Interviewer: The most distinctive residue at this site is a target proline, flanked by glycines in a loop. The target is a 2'-5' RNA ligase family protein from Sphingomonas daechungensis: MPQSVIAIDVLLEPDERMLAQAERNNARFREAYPDGFALDEQHRPHITLLQCFVGSEDLDAIGEAMGKVVRDANLGDLQLDADRFYYAPGPGAGVAGICSPLTPELEALQSAVIAAAAPFTVPTATIEAFTGGHGNPAFDAALINYVSTFSEEQAGARFNPHVSTGIAPTDYLDRMVAEPFEPFEYGLASAAIYQLGPFGTAARLIRRWDLTA

The starting design is a 68-residue minibinder: MESKVKKLFKDAKEDLKDASEESKEIVEDAEKDYKESGVSNDEGFIELWFPFFFLLLKEKGFPGFSLI

Modelled complex:
Amino acid sequence: MPQSVIAIDVLLEPDERMLAQAERNNARFREAYPDGFALDEQHRPHITLLQCFVGSEDLDAIGEAMGKVVRDANLGDLQLDADRFYYAPGPGAGVAGICSPLTPELEALQSAVIAAAAPFTVPTATIEAFTGGHGNPAFDAALINYVSTFSEEQAGARFNPHVSTGIAPTDYLDRMVAEPFEPFEYGLASAAIYQLGPFGTAARLIRRWDLTA
Amino acid sequence: MESKVKKLFKDAKEDLKDASEESKEIVEDAEKDYKESGVSNDEGFIELWFPFFFLLLKEKGFPGFSLI
């Protein structure tokens, strides 16, 4: 009997310090690249810990397992450092982010999240696991592969904690990376589980844990 | 929109010129499908852009980057 599969993102939502910086950067990017995205309710700033496919019948159990990880990690007291700009190149443009160092605490948190998800994780899915699809099978396959390999390619020593802030032309981003970065500290407002959208975005809220006191 | 989409395919082909034959075929098929669909408005550009971004991530292996 086939189980319905859902693509999820287990993520952290930063506090107002990082939100303000992300919005400042996004405003610059929207000016330079109007076809990009705005940070809004459909594009909330966040740090992804894990993307994976799970059985949709397991969402309550996954929520309980993640709730324990969140409680045990004492995330409300965690302070992070933003220490550099980064972008990942695409055609003629890139996706920019503000990065934090991979600390032992963040590495352990991601490891705990992956371990808690592992009993429920399925190895692959179809585009129906997402909130929508692109309609091109080859593009759908690239997204599915990214999610199905996330814990191998984006975890452990490969984990680069960051908040994506926008899209801008490559030459604009090269100049921005060359600017002096002024480091700052920030905290976390929440942890959450979202269903992934057709472009790997955190599209639909499933569960949130408020971390503010 | 149409000139931005033409540039997108040109840039993607250049970025992926040394990629696997599968990835190069994906780009060519996507361009053919776009031309046959007749879609030509600004509301769809970023939806077309992101799949190539994912393809580049897979082919070139950039440092840990998760999505928006």

How does it sit?

Designer: Its first and third helices surround that proline, target Pro91. The third also reaches target Phe139 and Phe199, and the tail runs past target His162. All structures and binding changes here come from computation, not measurement.

Interviewer: How does L8V+F53L alter the interaction?

Designer: It is predicted to be greatly diminished. Binder Leu8 rests on target Pro91, and binder Phe53 on target Ala88, Pro89 and Val95. Both replacements shrink a hydrophobic side chain, but the mutant has no reliable pose to show which matters.

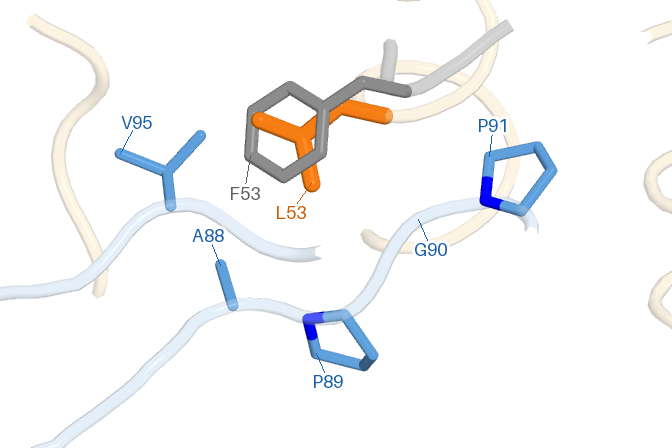
F53L near target Ala88, Pro89 and Val95, with the old side chain gray, the new one orange and target residues blue. The close-ups each come from a single predicted structure, whose polar contacts are dashed; the discussion ignores those that don't recur across predictions.

Interviewer: Your call on W49V+F62M: keep, cut or indifferent?

Designer: Cut; predicted binding worsens sharply. Binder Trp49 covers the target's Pro91 loop, Val95 and Ile167, and hydrogen-bonds to the Pro91 backbone. Binder Phe62 touches target Pro89. Valine probably cannot fill the tryptophan's space, though both changed together and the pose is uncertain.

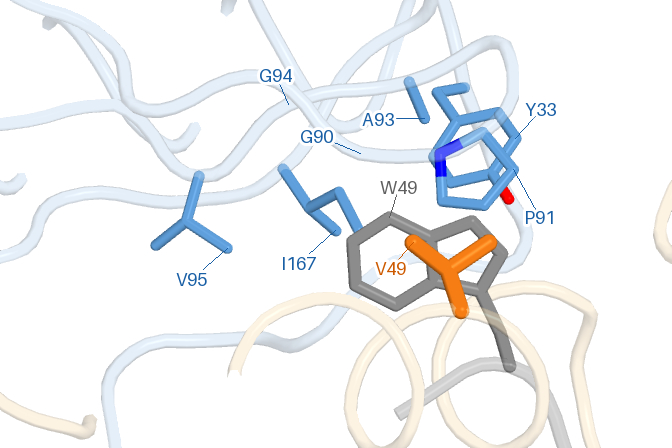
W49V beside target Pro91, Val95 and Ile167.

Interviewer: Tell me what A30Q+P51L does to affinity.

Designer: It raises predicted affinity substantially, making this the best design so far. In the second helix, binder position 30 trades packing on target Phe139 for a hydrogen bond to Asn136. Binder Leu51 lies against target Ala138 and Phe139, where proline met His134, Phe139 and Phe199. Removing proline may also steady the third helix. Either replacement could be responsible.

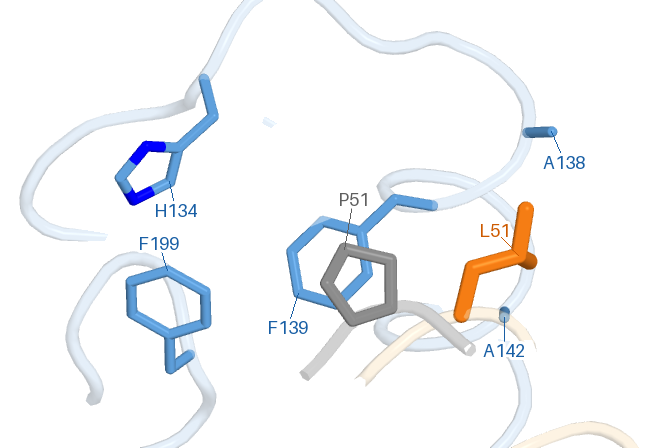
P51L among target His134, Ala138, Phe139 and Phe199.

Interviewer: Can I order A12S+F50I without losing binding?

Designer: No, binding is predicted to drop. Binder position 12 only grazes target Pro91 either way. Binder Phe50 spans target Phe139, Ile167 and Phe199, while isoleucine misses Ile167, so shorter reach may be the cost.

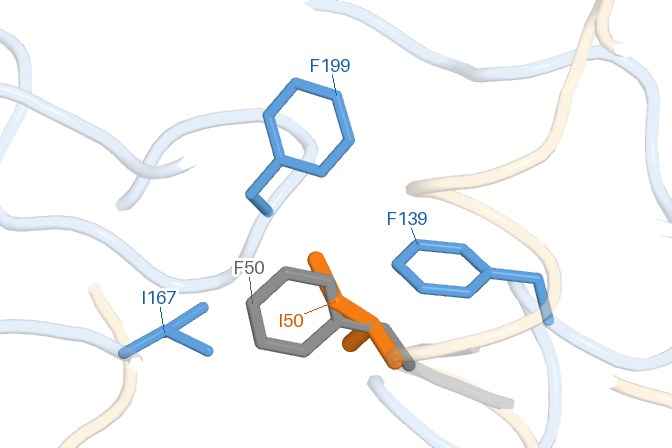
F50I with target Phe139, Ile167 and Phe199.

Interviewer: Quick check on D15E+W49F: gain, loss or wash?

Designer: A predicted wash, so it isn't kept. Binder position 15 stays at the fringe of the Pro91 loop. Phenylalanine at 49 loses the hydrogen bond but retains most of the packing, suggesting that the ring provides much of what is needed.

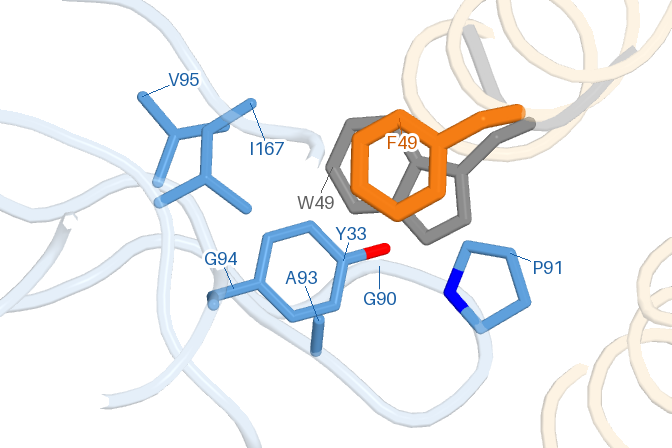
W49F against target Pro91, Val95 and Ile167.

Interviewer: Is Q30H+L56I an upgrade?

Designer: Yes, a predicted upgrade, and now the best design so far. Binder His30 preserves the hydrogen bond to target Asn136, and binder Ile56 touches target Gly90 as leucine does. Elsewhere, binder Ile26 regains target Ala138 and binder Phe45 regains target Asp35, while other contacts fade. The contacts offer no clear explanation.

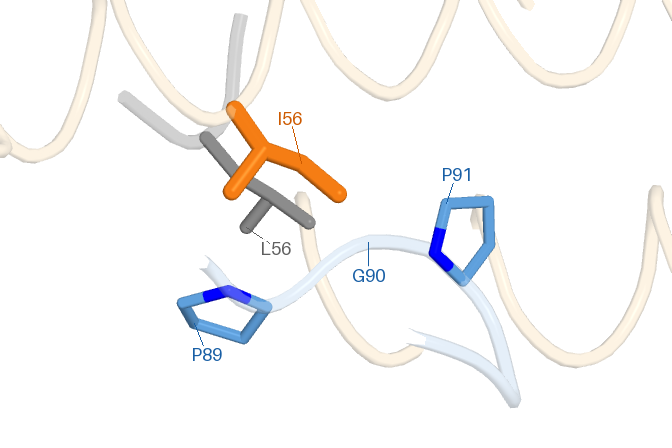
L56I beside target Pro89, Gly90 and Pro91.

Interviewer: How does F45L+S66N change the interaction?

Designer: It weakens in the prediction. Leucine at 45 loses the hold on target Asp35, and binder Asp42 comes near that like charge. In the tail, binder Ser66 hydrogen-bonds to target Thr48 and, through its backbone, Ser164. Asparagine makes neither bond, perhaps because it is too large.

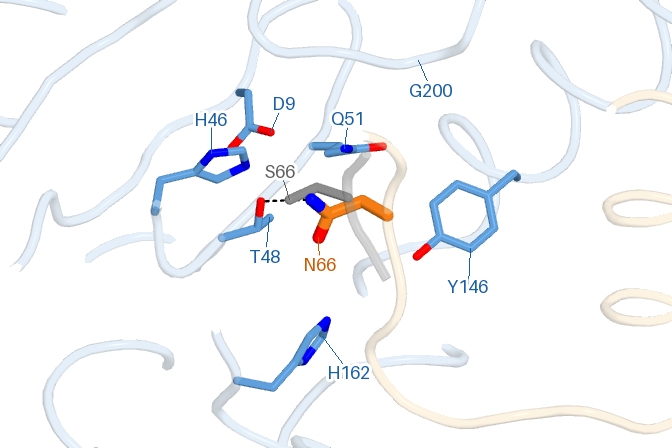
S66N near target His46, Thr48 and His162.

Interviewer: Keep or cut D11A+L67I?

Designer: Indifferent; predicted binding is flat, so nothing carries forward. Binder Ala11 still meets target Pro91, suggesting the charge is dispensable. Binder position 67 swaps packing on target Val95 for a backbone hydrogen bond to Tyr146.

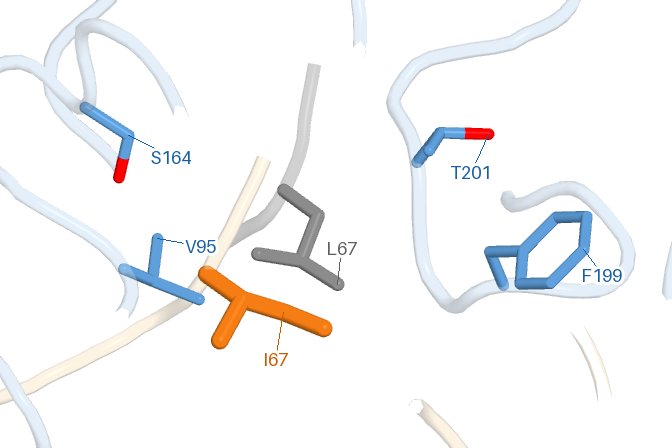
L67I with target Val95, Ser164 and Phe199.

Interviewer: What does F52D+P63N do to affinity?

Designer: It lowers predicted affinity a great deal. Binder position 52 still touches target Pro91, but now sets a charge against a nonpolar ring, a plausible penalty. Position 63 stays peripheral, though losing proline could loosen the tail. The bond from binder His30 to target Asn136 also disappears.

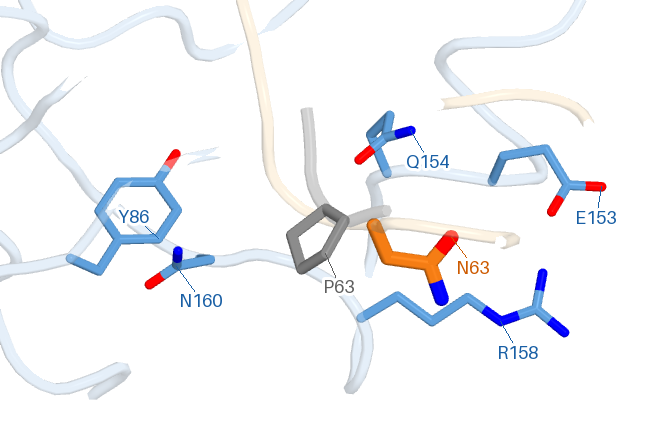
P63N near target Glu153, Gln154 and Arg158.

Interviewer: Could I safely order I26D+E47I?

Designer: No, expect a steep drop in binding. Aspartate at binder position 26 gives up target Ala138. Isoleucine at 47 adds target Asn136 and Phe139 to the glutamate's His134 and Phe199, so extra contact alone is no guarantee. A charge replacing Ile26 might also disturb the binder's fold.

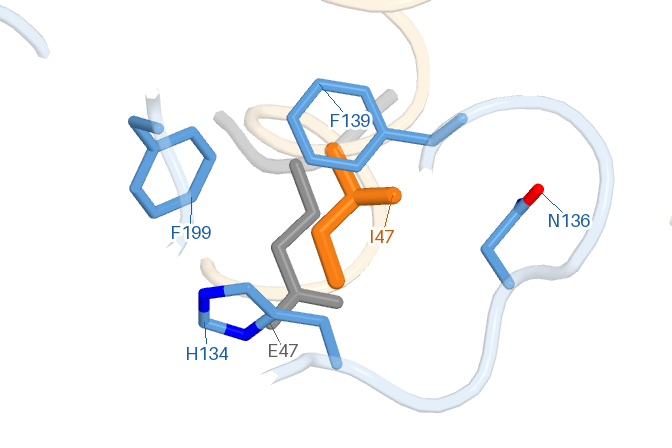
E47I among target His134, Asn136, Phe139 and Phe199.

Interviewer: F45I+I68L: gain, loss or wash?

Designer: A predicted loss. Binder position 45 again lets go of target Asp35. The binder's terminal Ile68 nestles among target Phe37, Leu39, His43, His46 and Ser164, whereas leucine only brushes that area. Either change could account for it.

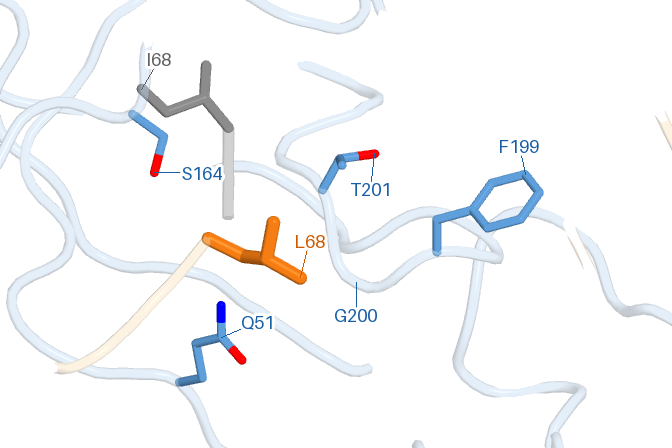
I68L near target Ser164, Gly200 and Thr201, with the old binder laid onto the new pose.

Interviewer: Is W49F+L67I an upgrade?

Designer: No, a predicted downgrade. Binder Phe49 lacks the Pro91 hydrogen bond, and binder Ile67 moves to target Tyr146 and Gly200. Each appears in an earlier neutral mutant, but here both lose target Val95, which may be why the pair suffers.

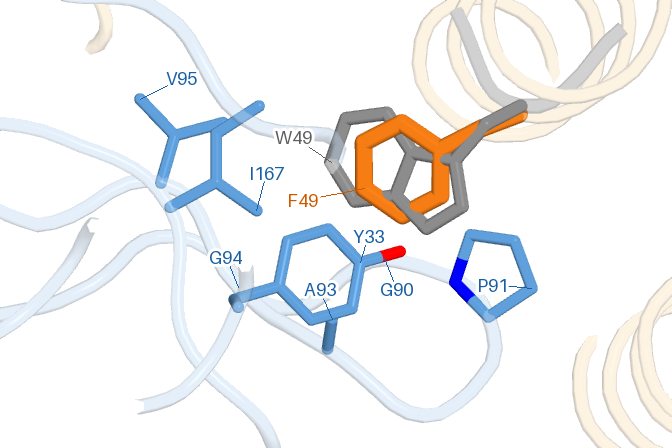
W49F near target Pro91, Ala93, Val95 and Ile167.

Interviewer: How does F50Y+L67F affect the interaction?

Designer: It is essentially unaltered in the prediction, and we don't keep it. Binder Tyr50 retains the phenylalanine's partners, consistent with a ring suiting that spot. Binder Phe67 shifts from target Val95 to Phe199 and Gly200.

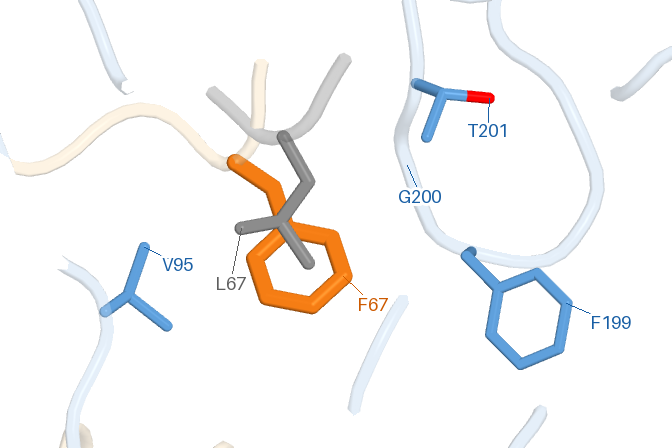
L67F with target Val95, Phe199 and Gly200.

Interviewer: Your call on G64R+I68H?

Designer: Cut; predicted binding worsens. Binder Gly64 makes backbone hydrogen bonds to target Gln154 and His162. Arginine loses them and brings positive charge near target Arg158. Histidine at 68 finds no stable contact, and neighbouring tail contacts go too, suggesting a displaced tail.

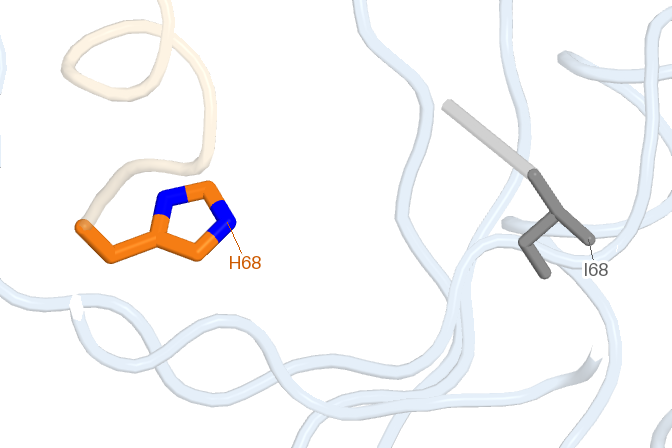
I68H, with the old binder laid onto the new pose and no target residue close enough to draw.

Interviewer: Tell me what A12M+F53A does to affinity.

Designer: It lowers predicted affinity sharply. Binder Met12 packs more closely on target Pro91, but alanine at 53 gives up target Ala88 and Val95 and only skims Pro89. That probably leaves a hollow, consistent with the earlier mutant carrying F53L.

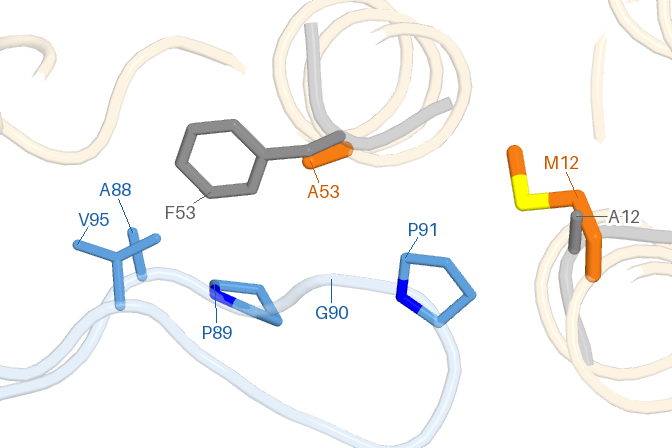
F53A and A12M around target Ala88, Pro89, Pro91 and Val95.

Interviewer: Can I order W49I+F54M without worry?

Designer: No, predicted binding falls steeply, and no dependable pose emerges. The mutant removes the Trp49 ring along with binder Phe54, which sits against target Phe139, Leu143 and Tyr146. It echoes the mutant carrying W49V, though neither isolates position 49.

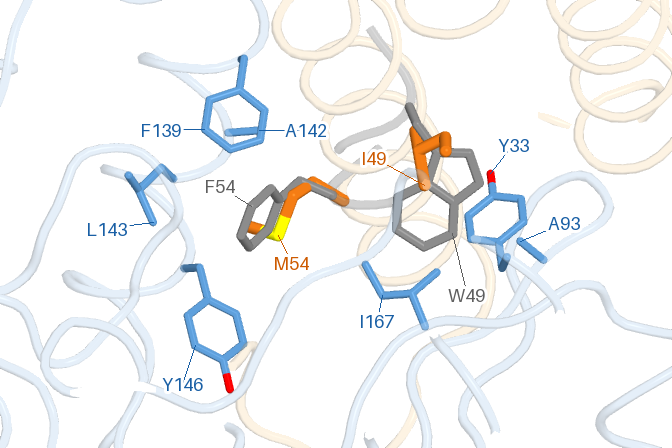
W49I and F54M with target Phe139, Leu143, Tyr146 and Ile167.

Interviewer: And P63T+I68A: gain, loss or wash?

Designer: A predicted wash, and not kept. Binder Thr63 settles against target Arg158, which proline only grazes. Binder Ala68 retains target Phe37 and adds a backbone hydrogen bond to Ala202, possibly offsetting lost packing. A large terminal side chain therefore seems optional.

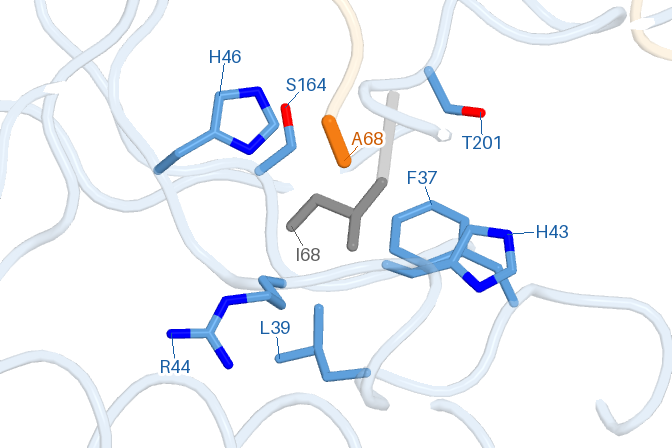
I68A near target Phe37, Leu39, His43 and His46.

Interviewer: Which design comes out best overall?

Designer: The one carrying A30H+P51L+L56I, predicted to bind far better than the start, with a confidently modelled interface: MESKVKKLFKDAKEDLKDASEESKEIVEDHEKDYKESGVSNDEGFIELWFLFFFLILKEKGFPGFSLI

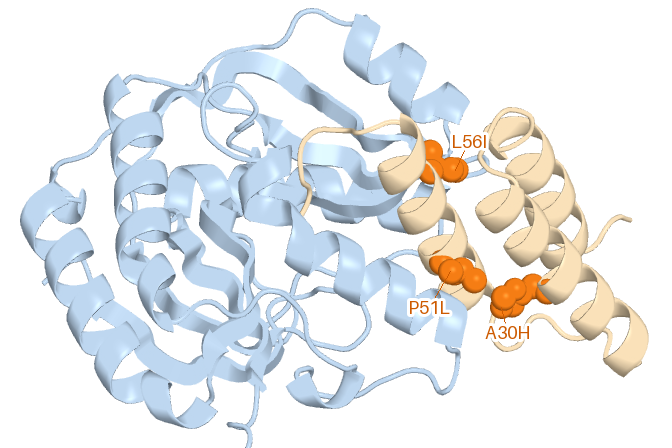
The final complex, with the target pale blue, the binder pale orange and side chains that differ from the start as orange spheres.

Interviewer: So what does this target want from a binder?

Designer: The predictions favor an aromatic face on the third helix: Trp49 and Phe53 against the target's Pro91 loop and Val95, phenylalanine or tyrosine at 50 reaching target Ile167 and Phe199, and Phe54 beside target Tyr146. They also favor retaining Phe45 and Phe52, with Leu51 near target Phe139, Ile56 on target Gly90 and a hydrogen-bonding residue at 30 for target Asn136. In the tail, small Gly64 and Ser66 support hydrogen bonds, while position 67 is more forgiving.

Since replacements come in pairs, each preference is an inference. The predictions argue against shrinking the central rings, putting charges at binder positions 26 or 52, and placing a positive side chain beside target Arg158.